# Editing a nanobody against a Bacillaceae flagellar protein

The target is a flagellar protein from Bacillaceae.

Target sequence: MNHIQNYPIHTNNILAKQQSSFKSLLENELTSSQKLKISKHAQTRLTEREITLSDETWSQIEKKISEARKKGVQDSLVLVNEAALIINAKNNTVITAMDRDEARTQMFTNISGAIIMD

Starting nanobody, numbered sequentially along the chain: QVQLVESGGALVQPGGSLRLSCAASGFTSDDVEMKWYRQAPGKEREWVAGIITFYSVVSYEDSVEGRFTISRDDARNTVYLQMNSLKPEDTAVYYCAAVEESFTSPPRLYWGQGTQVTVSS

Predicted structure:
């Protein structure tokens, strides 16, 4: 079935614990469906390169990818801090990741947009 | 049927160069990573280099980076491994491999038959 996704552990704050409801469950599903999917290849690369991006940075990337998709971008190169990512904006999926030294030696093809966030 | 056929293995002197080829056919997806692995006698098969063909993204195992170059010729559906500054420890059977990605299923891994590279000491 399509929609096999990596769902992050959702942390509720203490004040919101008593407010768990059907509405909260629906909102969590909507947030999860809008998150970038990270391919196995990309996750392996992030781990091997010790690349850790904050939740805030991932949210900014997701916002930029959404904007790029509206402009018709299908595949985007994203440069952010010490990382370079290839993201399929159409499928909302991080295809691969590398550090900037690796990226410097690459010649990327079939990239229809670029996002520089540093 | 996916088929991978390696060629170009030979005996070379240390410091020499050699170019391996992998002719590939039969993929049903453009989402393919082509890889080179090698296996020395008595050792486990180890990854050497890879290329994500659609985006032309290359990667290398640390011990070969700077000496080996992986590349692709889309017109001939062939992946190359240019090996420079060869060392005796590069002696191995070199295997072409492919990972075909799918949206909904685990990646499928395919192997070629291997080609022997020998670097004389």
């Amino acid at each position: 079935m399509n929609h096999i996704q990596n769902y992050p552990i959702h942390t509720n704050n203490i004040l919101a614990k008593q407010q768990s409801s059907f509405k909260s469950l629906l909102e969590n599903e909507l947030t999860s469906s809008q998150k970038l999917k990270i391919s196995k290849h990309a996750q392996t690369r992030l781990t091997e390169r010790e690349i850790t991006l904050s939740d805030e940075t991932w949210s900014q990337i997701e916002k930029k990818i959404s904007e790029a998709r509206k402009k018709g971008v299908q595949d985007s190169l994203v440069l952010v801090n010490e990382a370079a990512l290839i993201i399929n904006a159409k499928n909302n999926t991080v295809i691969t990741a590398m550090d900037r030294d690796e990226a410097r030696t690459q010649m990327f093809t079939n990239i229809s947009g670029a996002i520089i966030m540093d | 049927q996916v088929q991978l056929v390696e060629s170009g293995g030979a005996l070379v002197q240390p410091g020499g160069s050699l170019r391996l080829s992998c002719a590939a056919s039969g993929f049903t997806s453009d989402d393919v990573e082509m890889k080179w692995y090698r296996q020395a006698p008595g050792k486990e098969r180890e990854w050497v280099a890879g290329i994500i063909t659609f985006y032309s993204v290359v990667s290398y195992e640390d011990s070969v980076e700077g000496r080996f170059t992986i590349s692709r010729d889309d017109a001939r559906n062939t992946v190359y491994l240019q090996m420079n500054s060869l060392k005796p420890e590069d002696t191995a059977v070199y295997y072409c491999a492919a990972v075909e990605e799918s949206f909904t299923s685990p990646p499928r891994l395919y192997w070629g038959q291997g080609t022997q590279v020998t670097v004389s000491s």

All structures and binding effects here are predictions from evaluating modelled interfaces, not measurements.

Step 1. Problem: Binder I52, in CDR2, rests against target H41 and T96. What does I52L do to the complex? Solution: The edit is predicted to stabilize it, and this variant becomes the parent, the design on which further edits are made. L52 keeps the contact with target T96, though not with H41 in this model. Moving the side chain's branch point may ease the fit, but the contacts alone do not explain the gain.

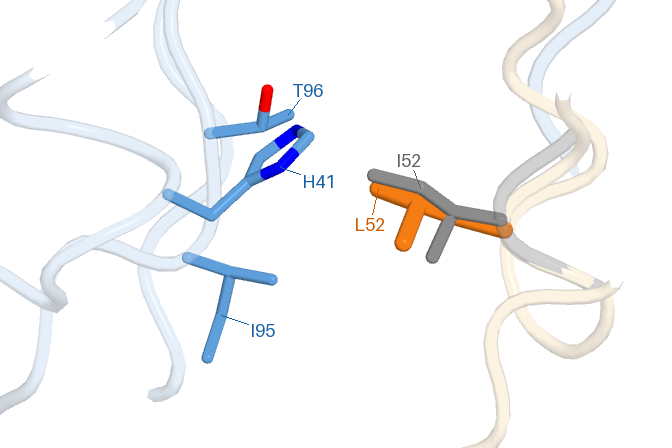
I52L beside target H41, I95 and T96, with the old side chain gray, the new one orange and target residues blue. Dashes in these pictures mark polar contacts in a single prediction; some don't hold up in repeat predictions, and the text doesn't count them.

Step 2. Problem: Binder Y55, in CDR2, lies against target D75, I86, I95 and I111, hydrogen-bonds to D75, and pairs backbone to backbone with T109. How does Y55D fare? Solution: Predicted binding is far weaker, so the parent stays. The variant cannot be placed reliably on the target. Aspartate probably leaves the isoleucine patch uncovered while bringing a negative charge toward target D75.

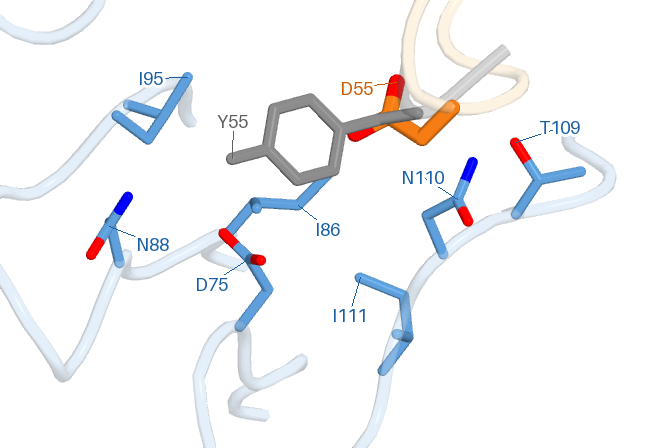
Y55D laid onto the parent's pose, with target D75, I86, I95 and I111.

Step 3. Problem: Binder V57, in CDR2, nestles against target M98 and F108. Does V57H help or hurt? Solution: It is expected to hurt greatly and is dropped. No dependable bound arrangement emerges. A larger, polar ring is plausibly a poor match for these two nonpolar neighbours.

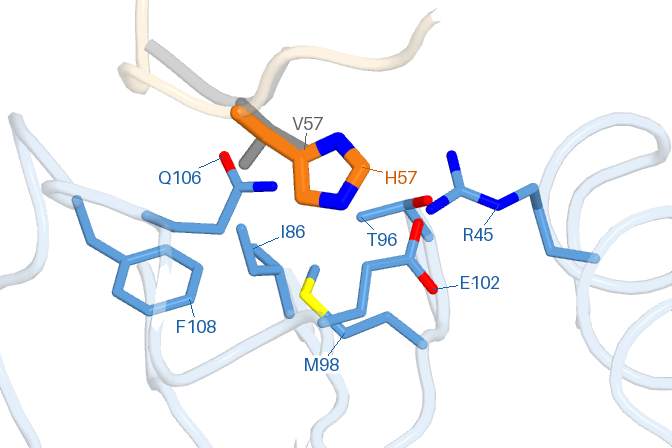
V57H overlaid on the parent's pose, near target I86, M98 and F108.

Step 4. Problem: Binder D31 in CDR1, and E101 and L109 in CDR3, make no persistent contact with the target. What follows from D31E + E101D + L109E? Solution: Predicted binding is stronger, and all three edits pass into the parent. Binder D101 and E109 still lack lasting contacts, while E31 sits near the like charge of target D75. Binder F103, in CDR3, shifts from target N91 to I95. An indirect effect on the loops is possible, but the contacts offer no clear explanation, and no single edit can take the credit.

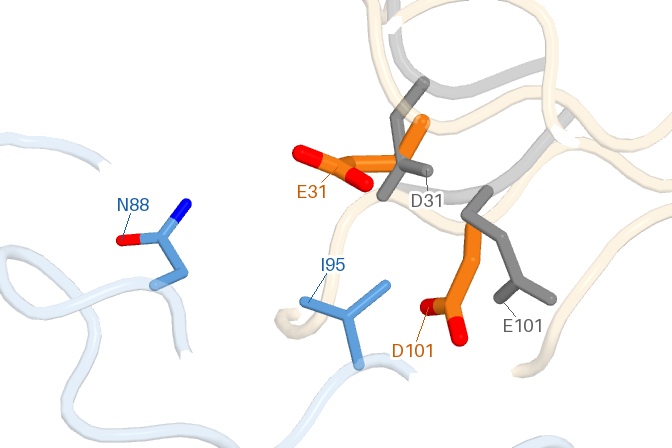
D31E and E101D, shown with target N88 and I95.

Step 5. Problem: Binder E31 holds a negative charge close to target D75. What happens when E31M makes it neutral? Solution: The edit is predicted to destabilize the complex severely, and the parent keeps E31. The model gives no trustworthy placement from which to read contacts. Removing the charge is not enough, perhaps because this position at the edge of the interface prefers a polar side chain.

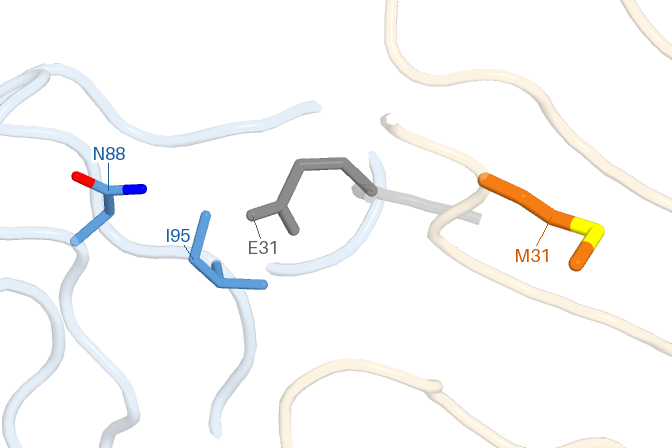
E31M superimposed on the parent's pose, with target N88 and I95.

Step 6. Problem: Binder Y55 engages target D75, T109 and the isoleucine patch, V57 touches target M98 and F108, and V58 makes a backbone hydrogen bond to target Q106. How does Y55M + V57Y + V58K compare with the parent? Solution: Predicted binding is much weaker, and the set is discarded. How the variant would sit is uncertain. Methionine lacks tyrosine's ring and hydroxyl, and a tyrosine at 57 may be too bulky, but the effects cannot be separated.

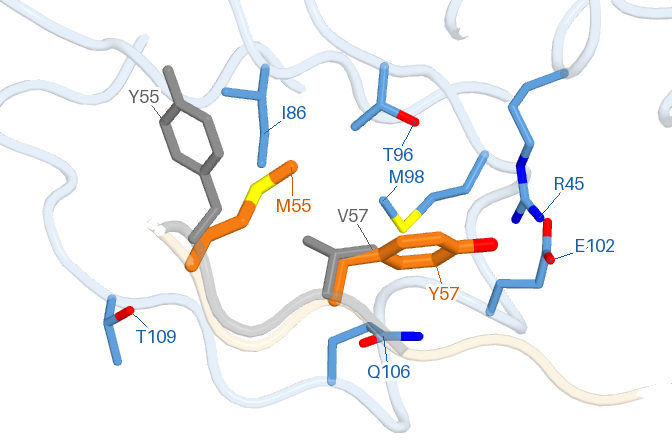
Y55M and V57Y on the parent's pose, with target I86, M98, Q106 and T109.

Step 7. Problem: Binder E33, in CDR1, hydrogen-bonds to target H41. In CDR2, V57 meets target M98 and F108, and S59 grazes target R45. What is the effect of E33Q + V57I + S59E? Solution: The combination is expected to hurt badly, leaving the parent in place. Glutamate at 59 might seem a natural partner for target R45, but no reliable model of the complex supports that pairing. The lost charge at 33 or the extra bulk at 57 or 59 could each contribute.

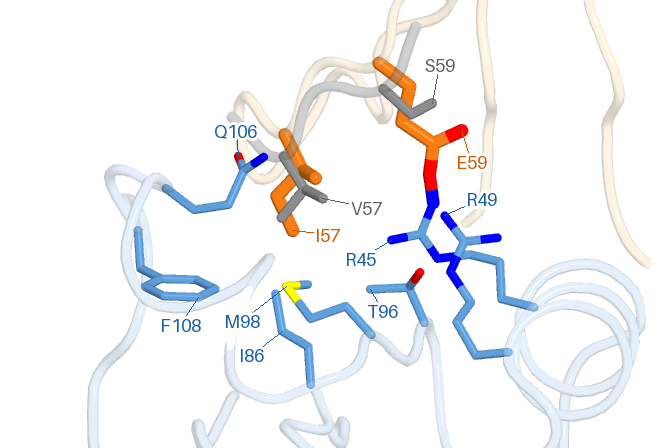
V57I and S59E with target R45, R49, M98 and F108.

Step 8. Problem: In the parent, binder L52 contacts target H41 and T96, V57 contacts target M98 and F108, and S59 just reaches target R45. Where does L52H + V57K + S59D lead? Solution: It is predicted to destabilize the complex greatly and is not kept. The binding geometry is unresolved. Two nonpolar contact residues become polar or charged, which would probably make them costly to bury, although no one edit can be blamed.

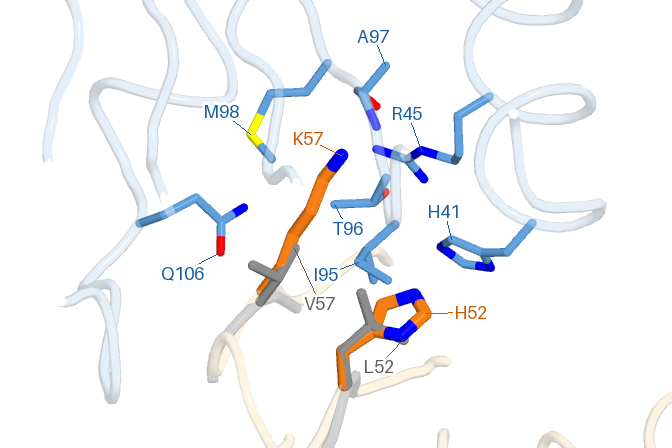
L52H and V57K laid onto the parent's pose, near target H41, T96 and M98.

Step 9. Problem: Binder L52 sits against target H41 and T96, Y55 bonds to target D75 beside the isoleucines, and S59 brushes target R45. What comes of L52K + Y55F + S59R? Solution: Predicted binding is far weaker, so the parent stands. The variant finds no convincing position on the target. The edits add positive charges near target R45 and H41 and remove the hydroxyl at 55, and either change might be costly.

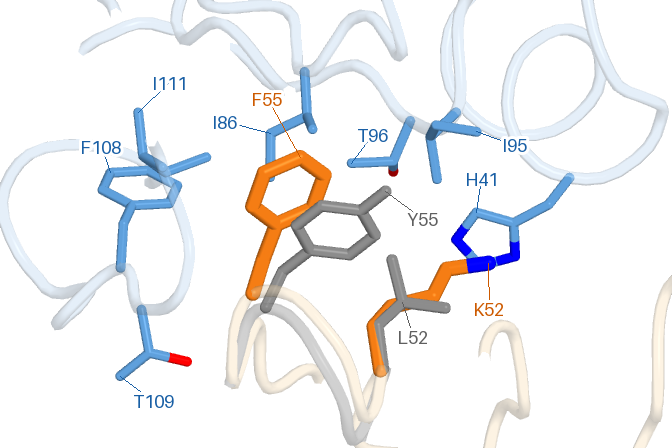
L52K and Y55F overlaid on the parent's pose, with target H41, I86, I95 and T96.

Step 10. Problem: Binder E31 still lies near the negative charge of target D75. How does E31N fare? Solution: It is expected to help, and it joins the parent. N31 lightly touches target I95, and binder F103 gains contacts with target N88 and N91. Asparagine probably relieves the repulsion while staying small and polar, which would explain why it differs from the equally neutral methionine.

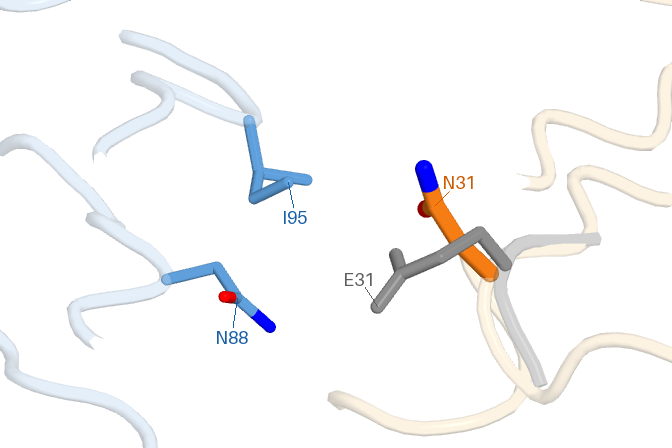
E31N beside target N88 and I95.

Step 11. Problem: Binder Y55 covers the target's isoleucines and bonds to its D75 and T109, V57 leans on target M98 and F108, and V58 has a backbone bond to target Q106. What does Y55S + V57Y + V58K do? Solution: It is predicted to destabilize the complex sharply and is set aside. As in step 6, which shares two of these edits, no clear binding mode appears. Serine has a hydroxyl but is probably too short to stand in for tyrosine, though the shared edits could also account for both results.

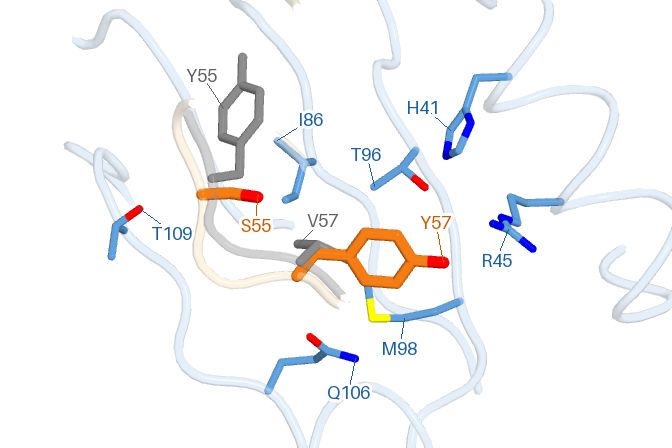
Y55S and V57Y on the parent's pose, with target I86, T96, M98 and T109.

Step 12. Problem: Binder Y55 hydrogen-bonds to target D75, lies against D75, I86, I95 and I111, and makes backbone bonds with T109. What happens with Y55F alone? Solution: Predicted binding is much weaker, and the parent retains tyrosine. F55 preserves the packing and the backbone bonds, losing only the hydrogen bond to target D75. Because the two residues differ by just a hydroxyl, that bond appears to be a major part of what tyrosine supplies.

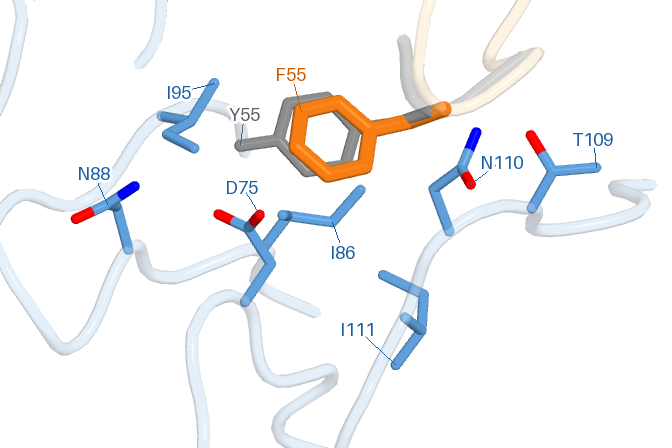
Y55F among target D75, I86, I95, T109 and I111.

Step 13. Problem: Binder F54, in CDR2, rests on target N110 and makes backbone hydrogen bonds to target T109 and N110. Does F54Q help or hurt? Solution: It is expected to hurt, so F54 remains. Q54 keeps the backbone bonds and adds a hydrogen bond to target D75, but the packing against N110 disappears, and binder F103 loses target N88. The new bond apparently does not repay the loss of the ring's broad surface.

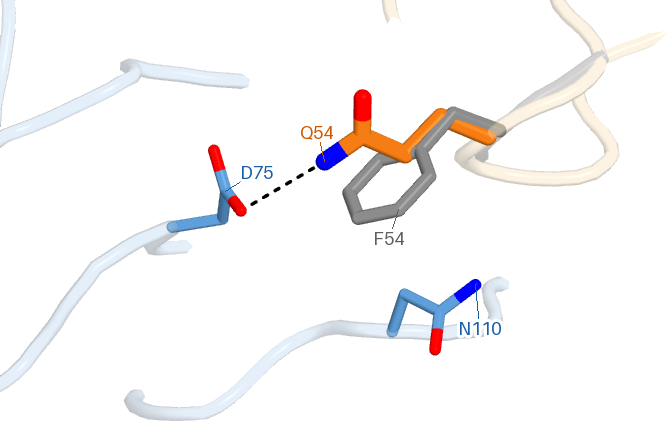
F54Q beside target D75 and N110.

Step 14. Problem: With binder F54 again lying on target N110 and backbone-bonded to T109 and N110, what is the effect of F54S? Solution: The edit is predicted to destabilize the complex greatly and is rejected. The backbone bonds survive, but S54 does not cover target N110, and binder F103 loses both target N88 and N91. Serine offers neither the ring nor glutamine's bond to target D75, which may explain the larger loss.

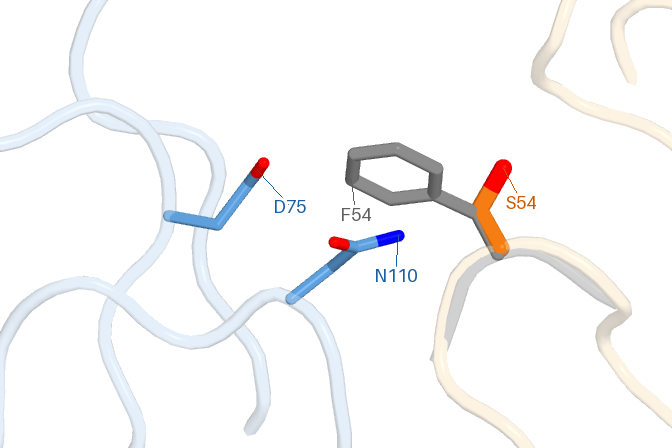
F54S with target D75 and N110.

Step 15. Problem: Binder F54 contributes both packing against target N110 and backbone bonds to T109 and N110. How does F54G compare with the parent? Solution: Predicted binding is far weaker, and the parent is unchanged. The complex cannot be modelled with confidence. Glycine removes the side chain altogether and may also loosen the stretch of CDR2 that presents binder Y55.

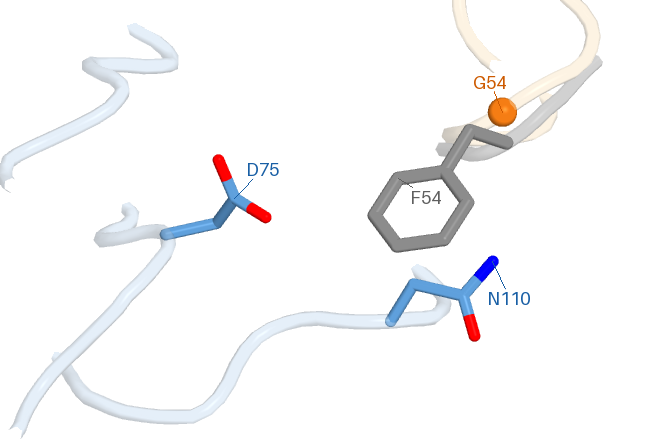
F54G near target D75 and N110.

Step 16. Problem: Binder F54 engages target T109 and N110, V57 touches target M98 and F108, and S59 hydrogen-bonds to target R45 in this parent. What follows from F54S + V57I + S59R? Solution: The set is expected to hurt severely and is not carried forward. Binder I57 adds a contact with target I86, and binder P107 reaches target K40. Binder R59 forms a salt bridge with target E48, but lies against target R45 and near R49, both positive. Binder S54 keeps only a backbone bond to target N110, and F103 loses target N88 and N91. F54S is very costly alone and could explain the result, with repulsion at 59 possibly adding to it.

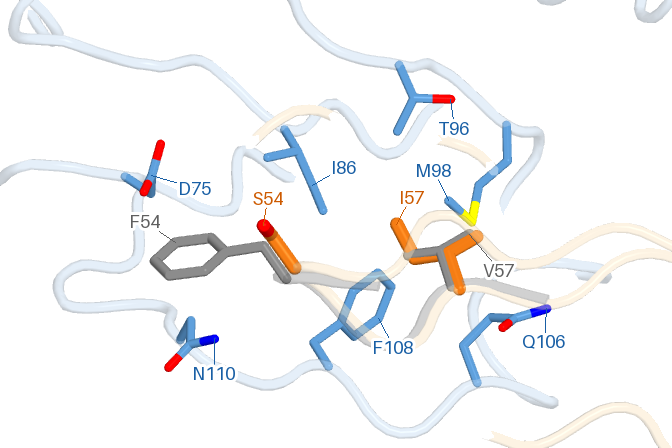
F54S and V57I with target I86, M98, F108 and N110.

The best design overall is the parent from step 10. It differs from the start by D31N + I52L + E101D + L109E, and its predicted binding is far stronger, with a confidently modelled interface.

Final sequence: QVQLVESGGALVQPGGSLRLSCAASGFTSDNVEMKWYRQAPGKEREWVAGILTFYSVVSYEDSVEGRFTISRDDARNTVYLQMNSLKPEDTAVYYCAAVEDSFTSPPREYWGQGTQVTVSS

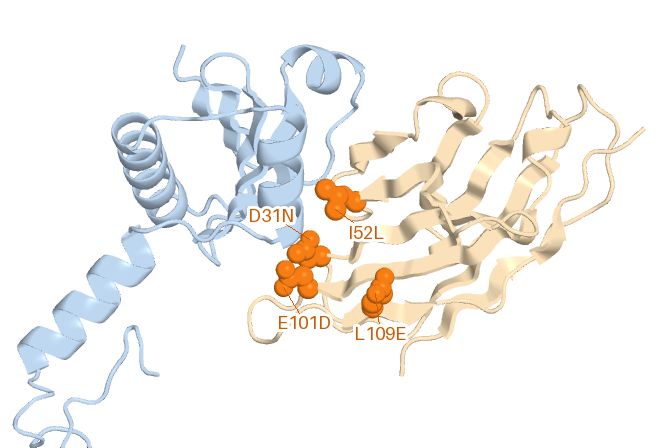
The whole final complex, with the target pale blue, the binder pale orange and the side chains that differ from the start as orange spheres.

The predictions favor a binder whose CDR2 carries the interface. Position 55 wants tyrosine, with a ring to cover target I86, I95 and I111 and a hydroxyl for target D75. Position 54 does best with phenylalanine against target N110. Aliphatic side chains suit the nearby sites: leucine at 52 against target H41 and T96, and valine at 57 against target M98 and F108. Backbone hydrogen bonds from binder 54, 55 and 58 fasten this segment to the target loop containing Q106, T109 and N110.

Around that core, the favored residue at binder 31 is the small, neutral, polar asparagine. Binder E33, S56 and S59 hydrogen-bond to target H41, T109 and R45 respectively, and binder F103 spreads over target N88, N91, T93 and I95, although no step tests any of these four alone. The predictions argue against removing the ring at 54 or the hydroxyl at 55, putting methionine at 31, or placing a large polar residue at 57. Charged residues at 52, 58 and 59 also deserve caution, though they appear only in combined edits.